The target was FlgD, the basal-body rod modification protein from Pseudomonadota, which helps assemble the bacterial flagellar hook. The site on it consisted mostly of strands and adjoining loops, with a mixture of charged, polar and hydrophobic side chains.

Target sequence: MTIATDPIQNWAAQAQAAAEAQAKKDQTLGIDSFLTLMTAQLRNQDPLKPLEGTEFISQLATFGTVTGVQDMGASLETLASSLRATQTLNGATMIGRDILASADSFDHTQGGSVTGQIDVPPGTTSLQLRITDSTGAVVREIQLETAEGAQNFTWDGLRNDGTQAESDTYDIEAVATVQGETGSLEVLMSGRVSSVSLDATGTNLSLNTATLGSISMADVRRVQ

The binder was a nanobody, numbered here sequentially along its chain, and it started as: QVQLVESGGGVVQPGRSLRLSCAASGFFIYNFDMGWYRQAPGKQRELVASISGRDGFTYYADSVKGRFTISRDNSKNTMYLQMNSLKPEDTAVYYCAKHRRRGSSIRPNVWGQGTQVTVSS

The two are predicted to dock like this:
């Protein structure tokens, strides 16, 4: 009386069933199936065919490897989802705050003001902020203090003649003399975060500002 | 006025090295993103390497990674591209560029005149 089907066919059917159950259940059921098969094989193994045990273990190792890779993938997806949720929460805390980012131009709204910082190197003897319009005309020049370190500036939105600058995109340049050489320094512009969004890749948050447009979290230099 | 002047190009045999220089005036290079670009005949200009101004992080195109090194000497206001193990496919006009930033958008806005690099037997 043949009690069972071919042990290899039964193992393959059980492995198929375990794989199918994995699609609906967690990794614990795969491990349980493995232990069940191992126990059954040890109780029923023909001592004259130890090679069947070796091949069976090899097949189970292959199955366990695939299941383990799938479980790592699920764990990585869970971690990635948790990181996205954390990034979204961190981005939401930025709404209403001012950030500083490097910029060569900015959007100005008539009647408003803009602020920023310049990291002034040692040996600076002059520092002037120059704001130009889209035609290249100088709209405003502001003398700044030359003390080393982070120096704040404000543009009140007025031209050199005291009239208001219209809403537009302006260029900004910090012209300095450093150790006898004249050149431009980096300008950090302030932007108020109005909203956050995922960028085009879906993996990075963007902070939306009126002054600087959309800014990746990676490009934020300071938060105030 | 912002200006960039490249030098150091030439004709070399495969496997040899060249160092390109980019002398900058009108700005302090340590505060700005800069890059090296190349344009082979009949091809579009492509980024080869870049260096972030403030933090000094570097980027390399896959085709040159491990062979080319971007660097700068802030005291000379000069950026360099050390090109080792040159291949015939590296033949191009090489340009340095100062990048302009608006928000997270970074793009070249000032170019040098270019220097020819030819790698041939």

All structures and outcomes below came from computation, and none was measured experimentally. Each variant was compared with the parent sequence, meaning the best design up to that point.

## Arg54Gln

Arg54Gln, in the binder's CDR2, left predicted affinity about the same. The arginine had rested against target Arg221, close to the like charges of that residue and target Arg222. Glutamine kept the contact with Arg221 and added a hydrogen bond to it, but removing the apparent repulsion brought no clear benefit, so arginine stayed.

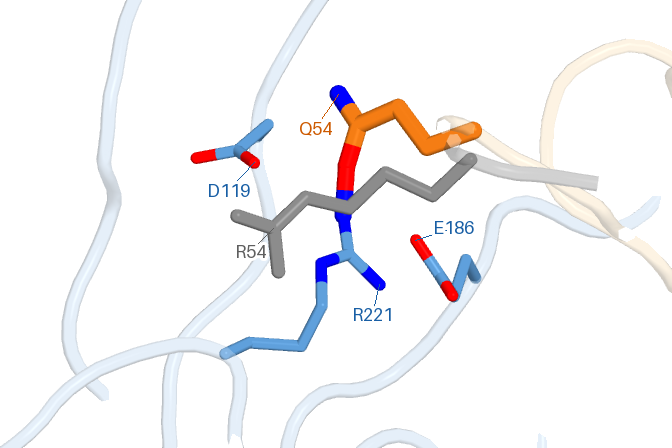
Arg54Gln near target Asp119, Glu186 and Arg221 (blue), with the old side chain gray, the new one orange, and the old binder overlaid on the new pose. Only one of the repeated predictions is pictured each time, with dashes for its possible hydrogen bonds; only those that persist from model to model count as bonds in the text.

## Arg101Asn

In CDR3, Arg101Asn was strongly disfavored by the calculation. Arginine had formed a salt bridge with target Asp219, touched target Ser102 and hydrogen-bonded through its backbone to target Asp104. The variant could not be placed reliably, perhaps because a short, neutral asparagine could not replace the salt bridge.

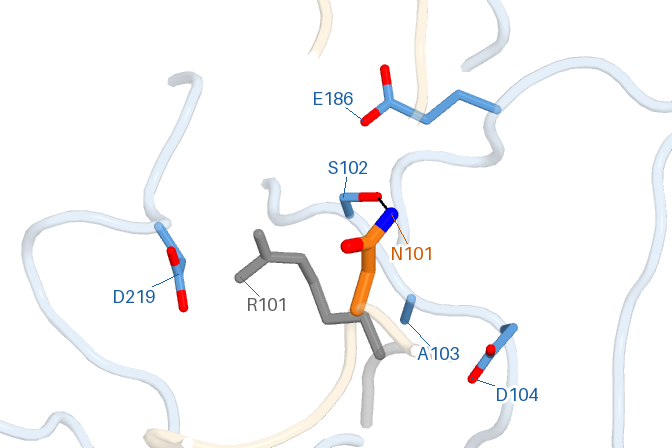
Arg101Asn with target Ser102, Asp104 and Asp219.

## Arg102Gly

Predicted affinity fell sharply with Arg102Gly, at the next CDR3 position. The edit removed the side chain that had paired with target Asp107, and no dependable binding geometry emerged. Losing that salt bridge may have mattered, as may the flexibility that glycine adds to a loop.

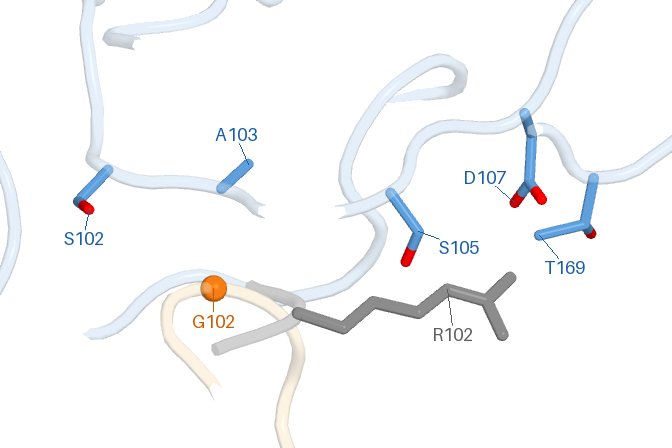
Arg102Gly, overlaid on the earlier pose, with target Ser105, Asp107 and Thr169.

## Phe32Glu

The CDR1 edit Phe32Glu was computed to be highly unfavorable. The ring had lain against target Ser184, Leu185 and Glu186. The variant's placement was uncertain, but glutamate would probably cover the leucine poorly and bring a negative charge close to that of Glu186.

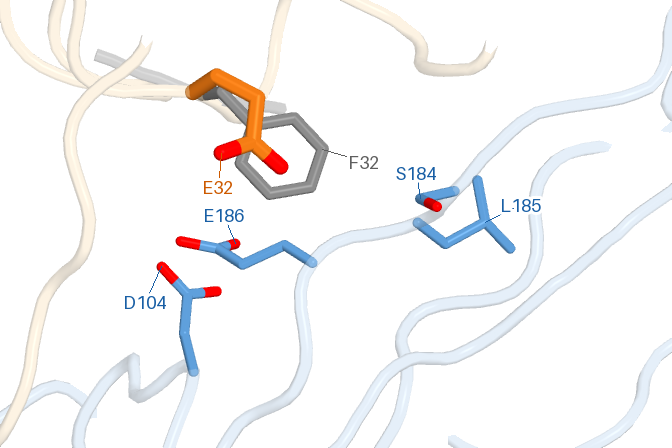
Phe32Glu beside target Ser184, Leu185 and Glu186.

## Phe28Arg

Phe28Arg, also in CDR1, was predicted to weaken binding greatly. Phenylalanine had covered target Val178 and the stretch from Glu181 to Leu185, while its backbone hydrogen-bonded to that of target Ser184. Arginine gave no convincing complex, plausibly because a flexible, charged side chain suited the valine and leucine surface poorly.

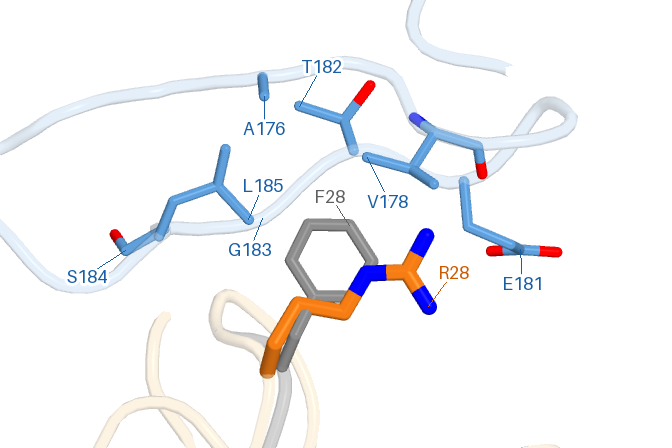
Phe28Arg, overlaid on the earlier pose, with target Val178 and Glu181 through Leu185.

## Phe28Leu

The calculation also strongly disfavored Phe28Leu. Leucine preserved hydrophobic character at the position facing target Val178 and Leu185, yet the binder's orientation became uncertain. This suggested that hydrophobicity alone was insufficient, and that the size or flatness of the ring mattered.

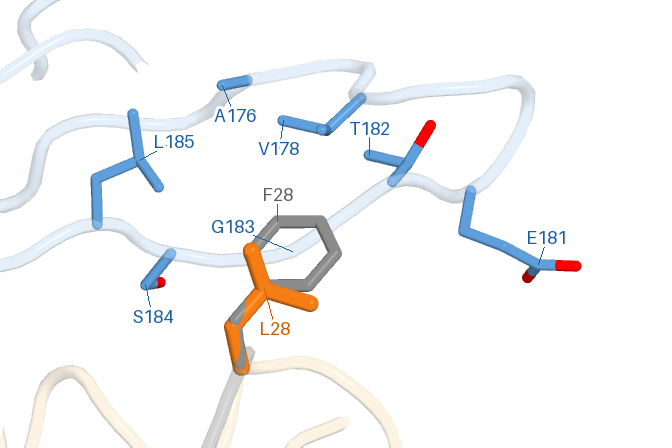
Phe28Leu, overlaid on the earlier pose, with target Val178, Ser184 and Leu185.

## Phe32Ile

With Phe32Ile, predicted affinity fell steeply. No reliable arrangement replaced the one in which the ring met target Ser184, Leu185 and Glu186. Isoleucine is uncharged, so repulsion could not explain both this result and that of glutamate. Loss of the broad aromatic face was the likelier common cause.

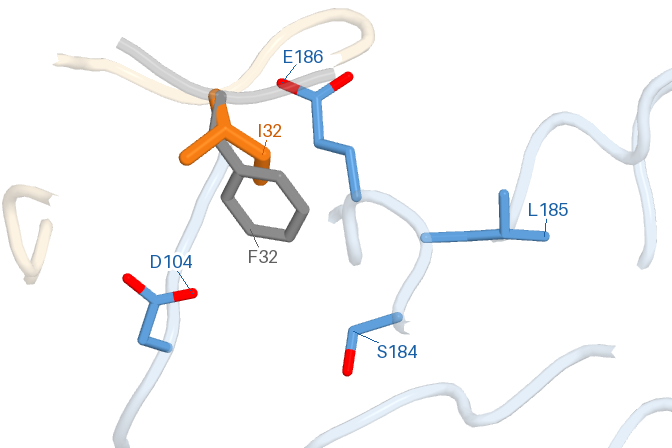
Phe32Ile with target Asp104, Ser184, Leu185 and Glu186.

## Gly26Leu

Gly26Leu, in CDR1, was computed to be roughly neutral. Glycine and leucine each made the same hydrogen bond from their backbone to that of target Ser184. The added side chain found no contact of its own, which probably explained the lack of effect, and it was not carried forward.

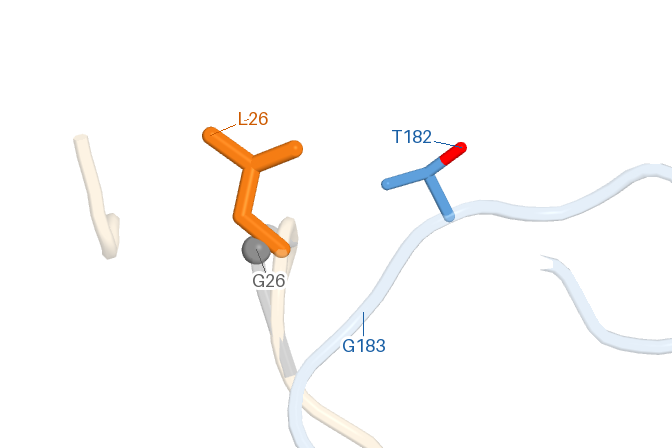
Gly26Leu near target Thr182 and Gly183.

## Phe28Met

A large fall in predicted affinity followed Phe28Met. Methionine can adapt to many hydrophobic surfaces, but it yielded no trustworthy fit to the patch around target Val178 and Leu185. Together with the arginine and leucine results, this pointed to a need for the rigid, flat ring.

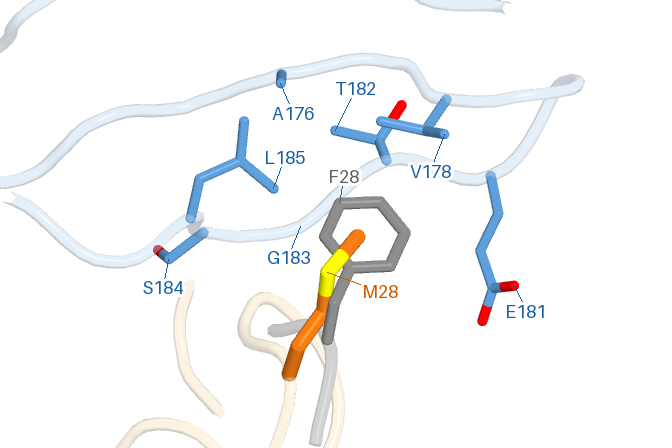
Phe28Met with target Ala176, Val178 and Glu181 through Leu185.

## Gly103Trp

Gly103Trp, in CDR3, was computed to be very unfavorable. Glycine had only grazed target Ser102, Leu212, Ser214 and Ile215, and the tryptophan variant had no well-defined position on the target. Light contact need not mean spare room: the large ring may have clashed, or the loop may have required a backbone shape accessible to glycine.

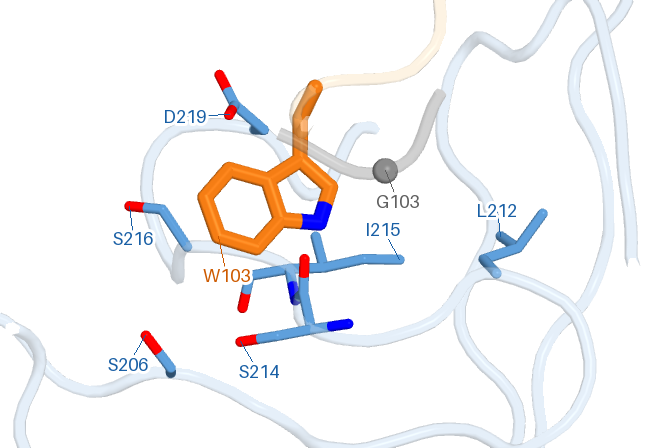
Gly103Trp, overlaid on the earlier pose, with target Leu212, Ser214 and Ile215.

## Arg54Asp

Arg54Asp was predicted to weaken binding. Reversing the CDR2 charge near target Arg221 and Arg222 might have been expected to help, but the modelled complex was too uncertain to supply explanatory contacts. Since neutral glutamine had been tolerated, the negative charge was a possible cause, with target Glu186 nearby.

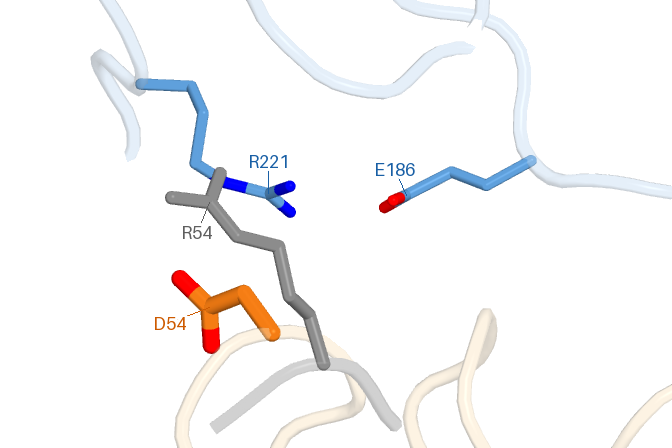
Arg54Asp with target Glu186 and Arg221.

## Arg100Lys

Predicted affinity rose with Arg100Lys in CDR3, and this variant became the parent sequence. Lysine, like arginine, leaned on target Asp104 and formed a salt bridge with target Asp171. Its more compact charged group may have fitted better, but the unchanged contacts did not explain the gain.

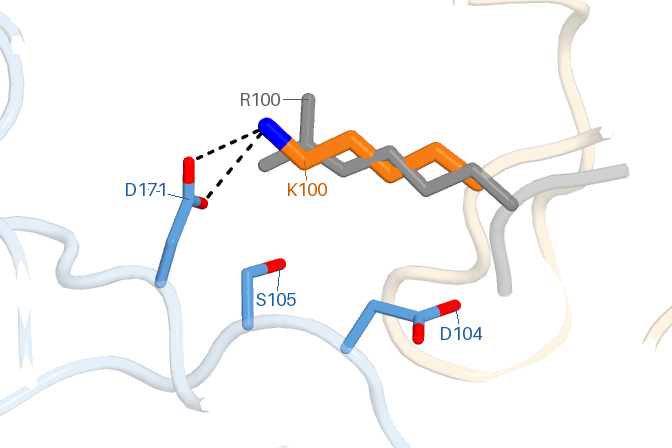
Arg100Lys with target Asp104, Ser105 and Asp171.

## Arg102His

Arg102His was favored by the calculation and joined Lys100 in the parent sequence. In place of the salt bridge to target Asp107, histidine hydrogen-bonded to that residue and to both the side chain and backbone of target Ser105. It also nestled against target Ser105 and Phe106, while binder Arg101 gained a backbone hydrogen bond with Ser105. A compact polar ring apparently matched this strand better than a long charged chain, whereas glycine had offered no side chain at all.

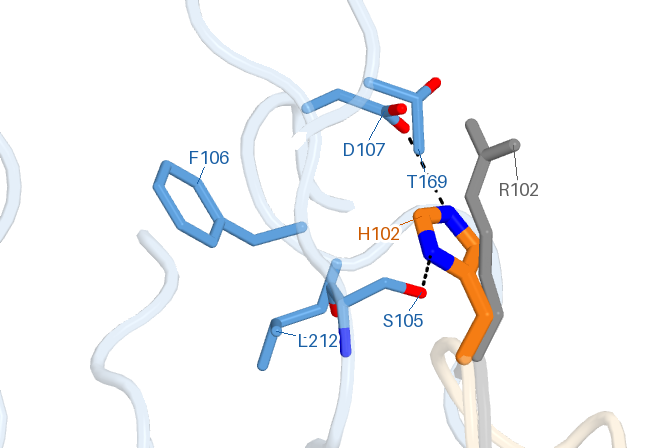
Arg102His beside target Ser105, Phe106 and Asp107.

## Ser104Asp

Ser104Asp, in the binder's CDR3, made little difference to predicted binding and was not retained. Serine had touched target Ile215 and hydrogen-bonded to target Asp219 and the backbone of target Ser216. Aspartate lost these contacts but kept the backbone pairing with target Ser214, adding packing and another hydrogen bond there. The gains and losses seemed to cancel.

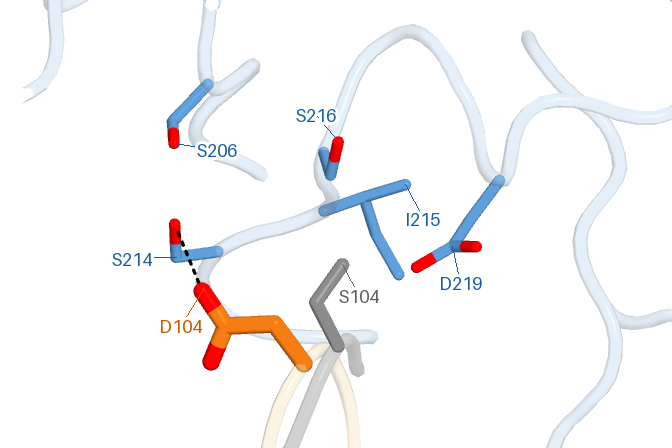
Binder Ser104Asp with target Ser214, Ile215, Ser216 and Asp219.

## Asn31Tyr

The CDR1 edit Asn31Tyr was predicted to strengthen binding and entered the parent sequence. Asparagine had contacted only target Glu186, whereas tyrosine also reached target Leu185. Elsewhere, binder His102 lost its packing against target Ser105. The added aromatic cover over the leucine presumably outweighed that loss.

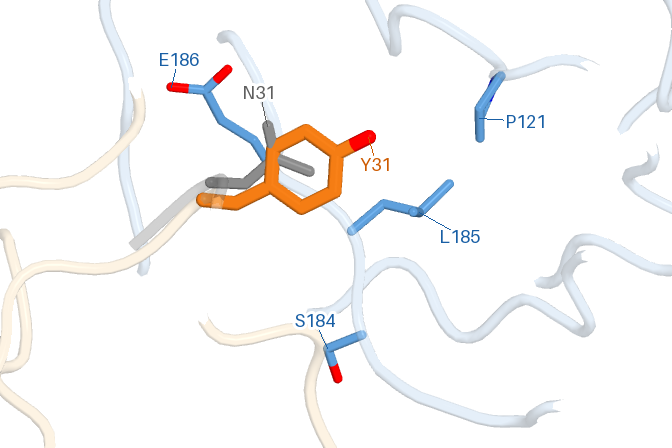
Asn31Tyr with target Pro121, Leu185 and Glu186.

## Arg54Asn

Predicted affinity held about level with Arg54Asn, so the parent sequence stood. By this stage, binder Arg54 lay against target Glu186 and formed salt bridges with it and target Asp119, while remaining near the like charge of target Arg221. Asparagine made just a hydrogen bond to Glu186. Giving up attraction and repulsion together may have left the balance unchanged.

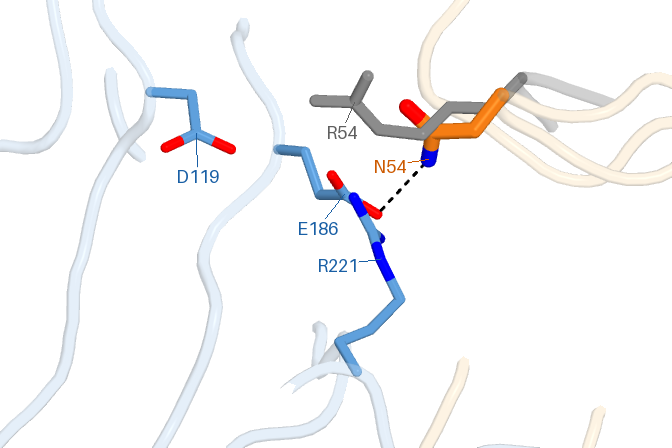
Arg54Asn with target Asp119, Glu186 and Arg221.

## Phe32Thr

Phe32Thr was computed to be unfavorable. Phenylalanine had rested on target Ser184 and Leu185, but threonine made no persistent contact. Target Ser184 also lost its backbone hydrogen bonds with binder Gly26 and Phe28 and its contact with binder Phe27. The ring therefore seemed to help hold the rest of CDR1 against the strand, consistent with the glutamate and isoleucine results.

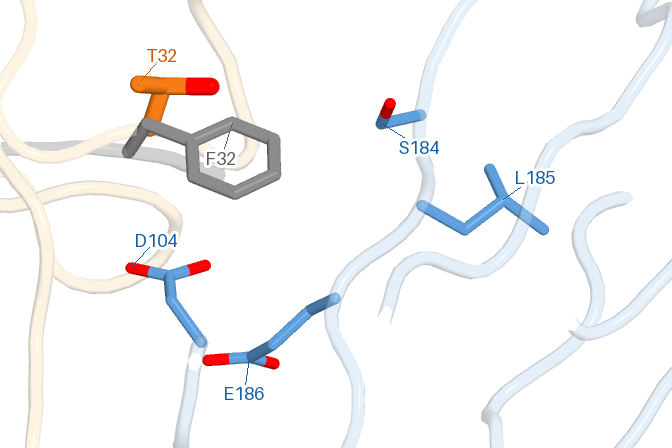
Phe32Thr beside target Ser184, Leu185 and Glu186.

## What the predictions favored

The best design carried Asn31Tyr, Arg100Lys and Arg102His, and the calculation favored it over the start by a wide margin.

Final sequence: QVQLVESGGGVVQPGRSLRLSCAASGFFIYYFDMGWYRQAPGKQRELVASISGRDGFTYYADSVKGRFTISRDNSKNTMYLQMNSLKPEDTAVYYCAKHKRHGSSIRPNVWGQGTQVTVSS

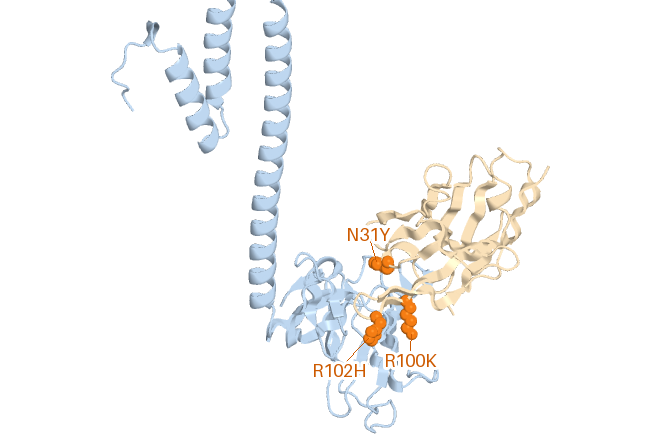
The final complex, with the target pale blue, the binder pale orange, and side chains that differ from the start as orange spheres.

In CDR1, the predictions favored aromatic side chains around target Leu185: phenylalanine at binder positions 28 and 32 and tyrosine at 31, alongside backbone hydrogen bonds to target Ser184. In CDR3, they favored lysine at 100 for target Asp171, arginine at 101 for target Asp219, and a hydrogen-bonding histidine at 102 for the target strand from Ser105 to Asp107. Binder Gly103 and Ser104 completed the interface by pairing with the backbones of target Leu212 and Ser214, respectively.

The binder tolerated leucine at 26, aspartate at 104 and neutral amides at 54, without computed gain. The predictions argued against a negative charge at 54, a short neutral residue at 101, glycine at 102, a bulky ring at 103, and non-aromatic replacements for Phe28 or Phe32, even hydrophobic ones.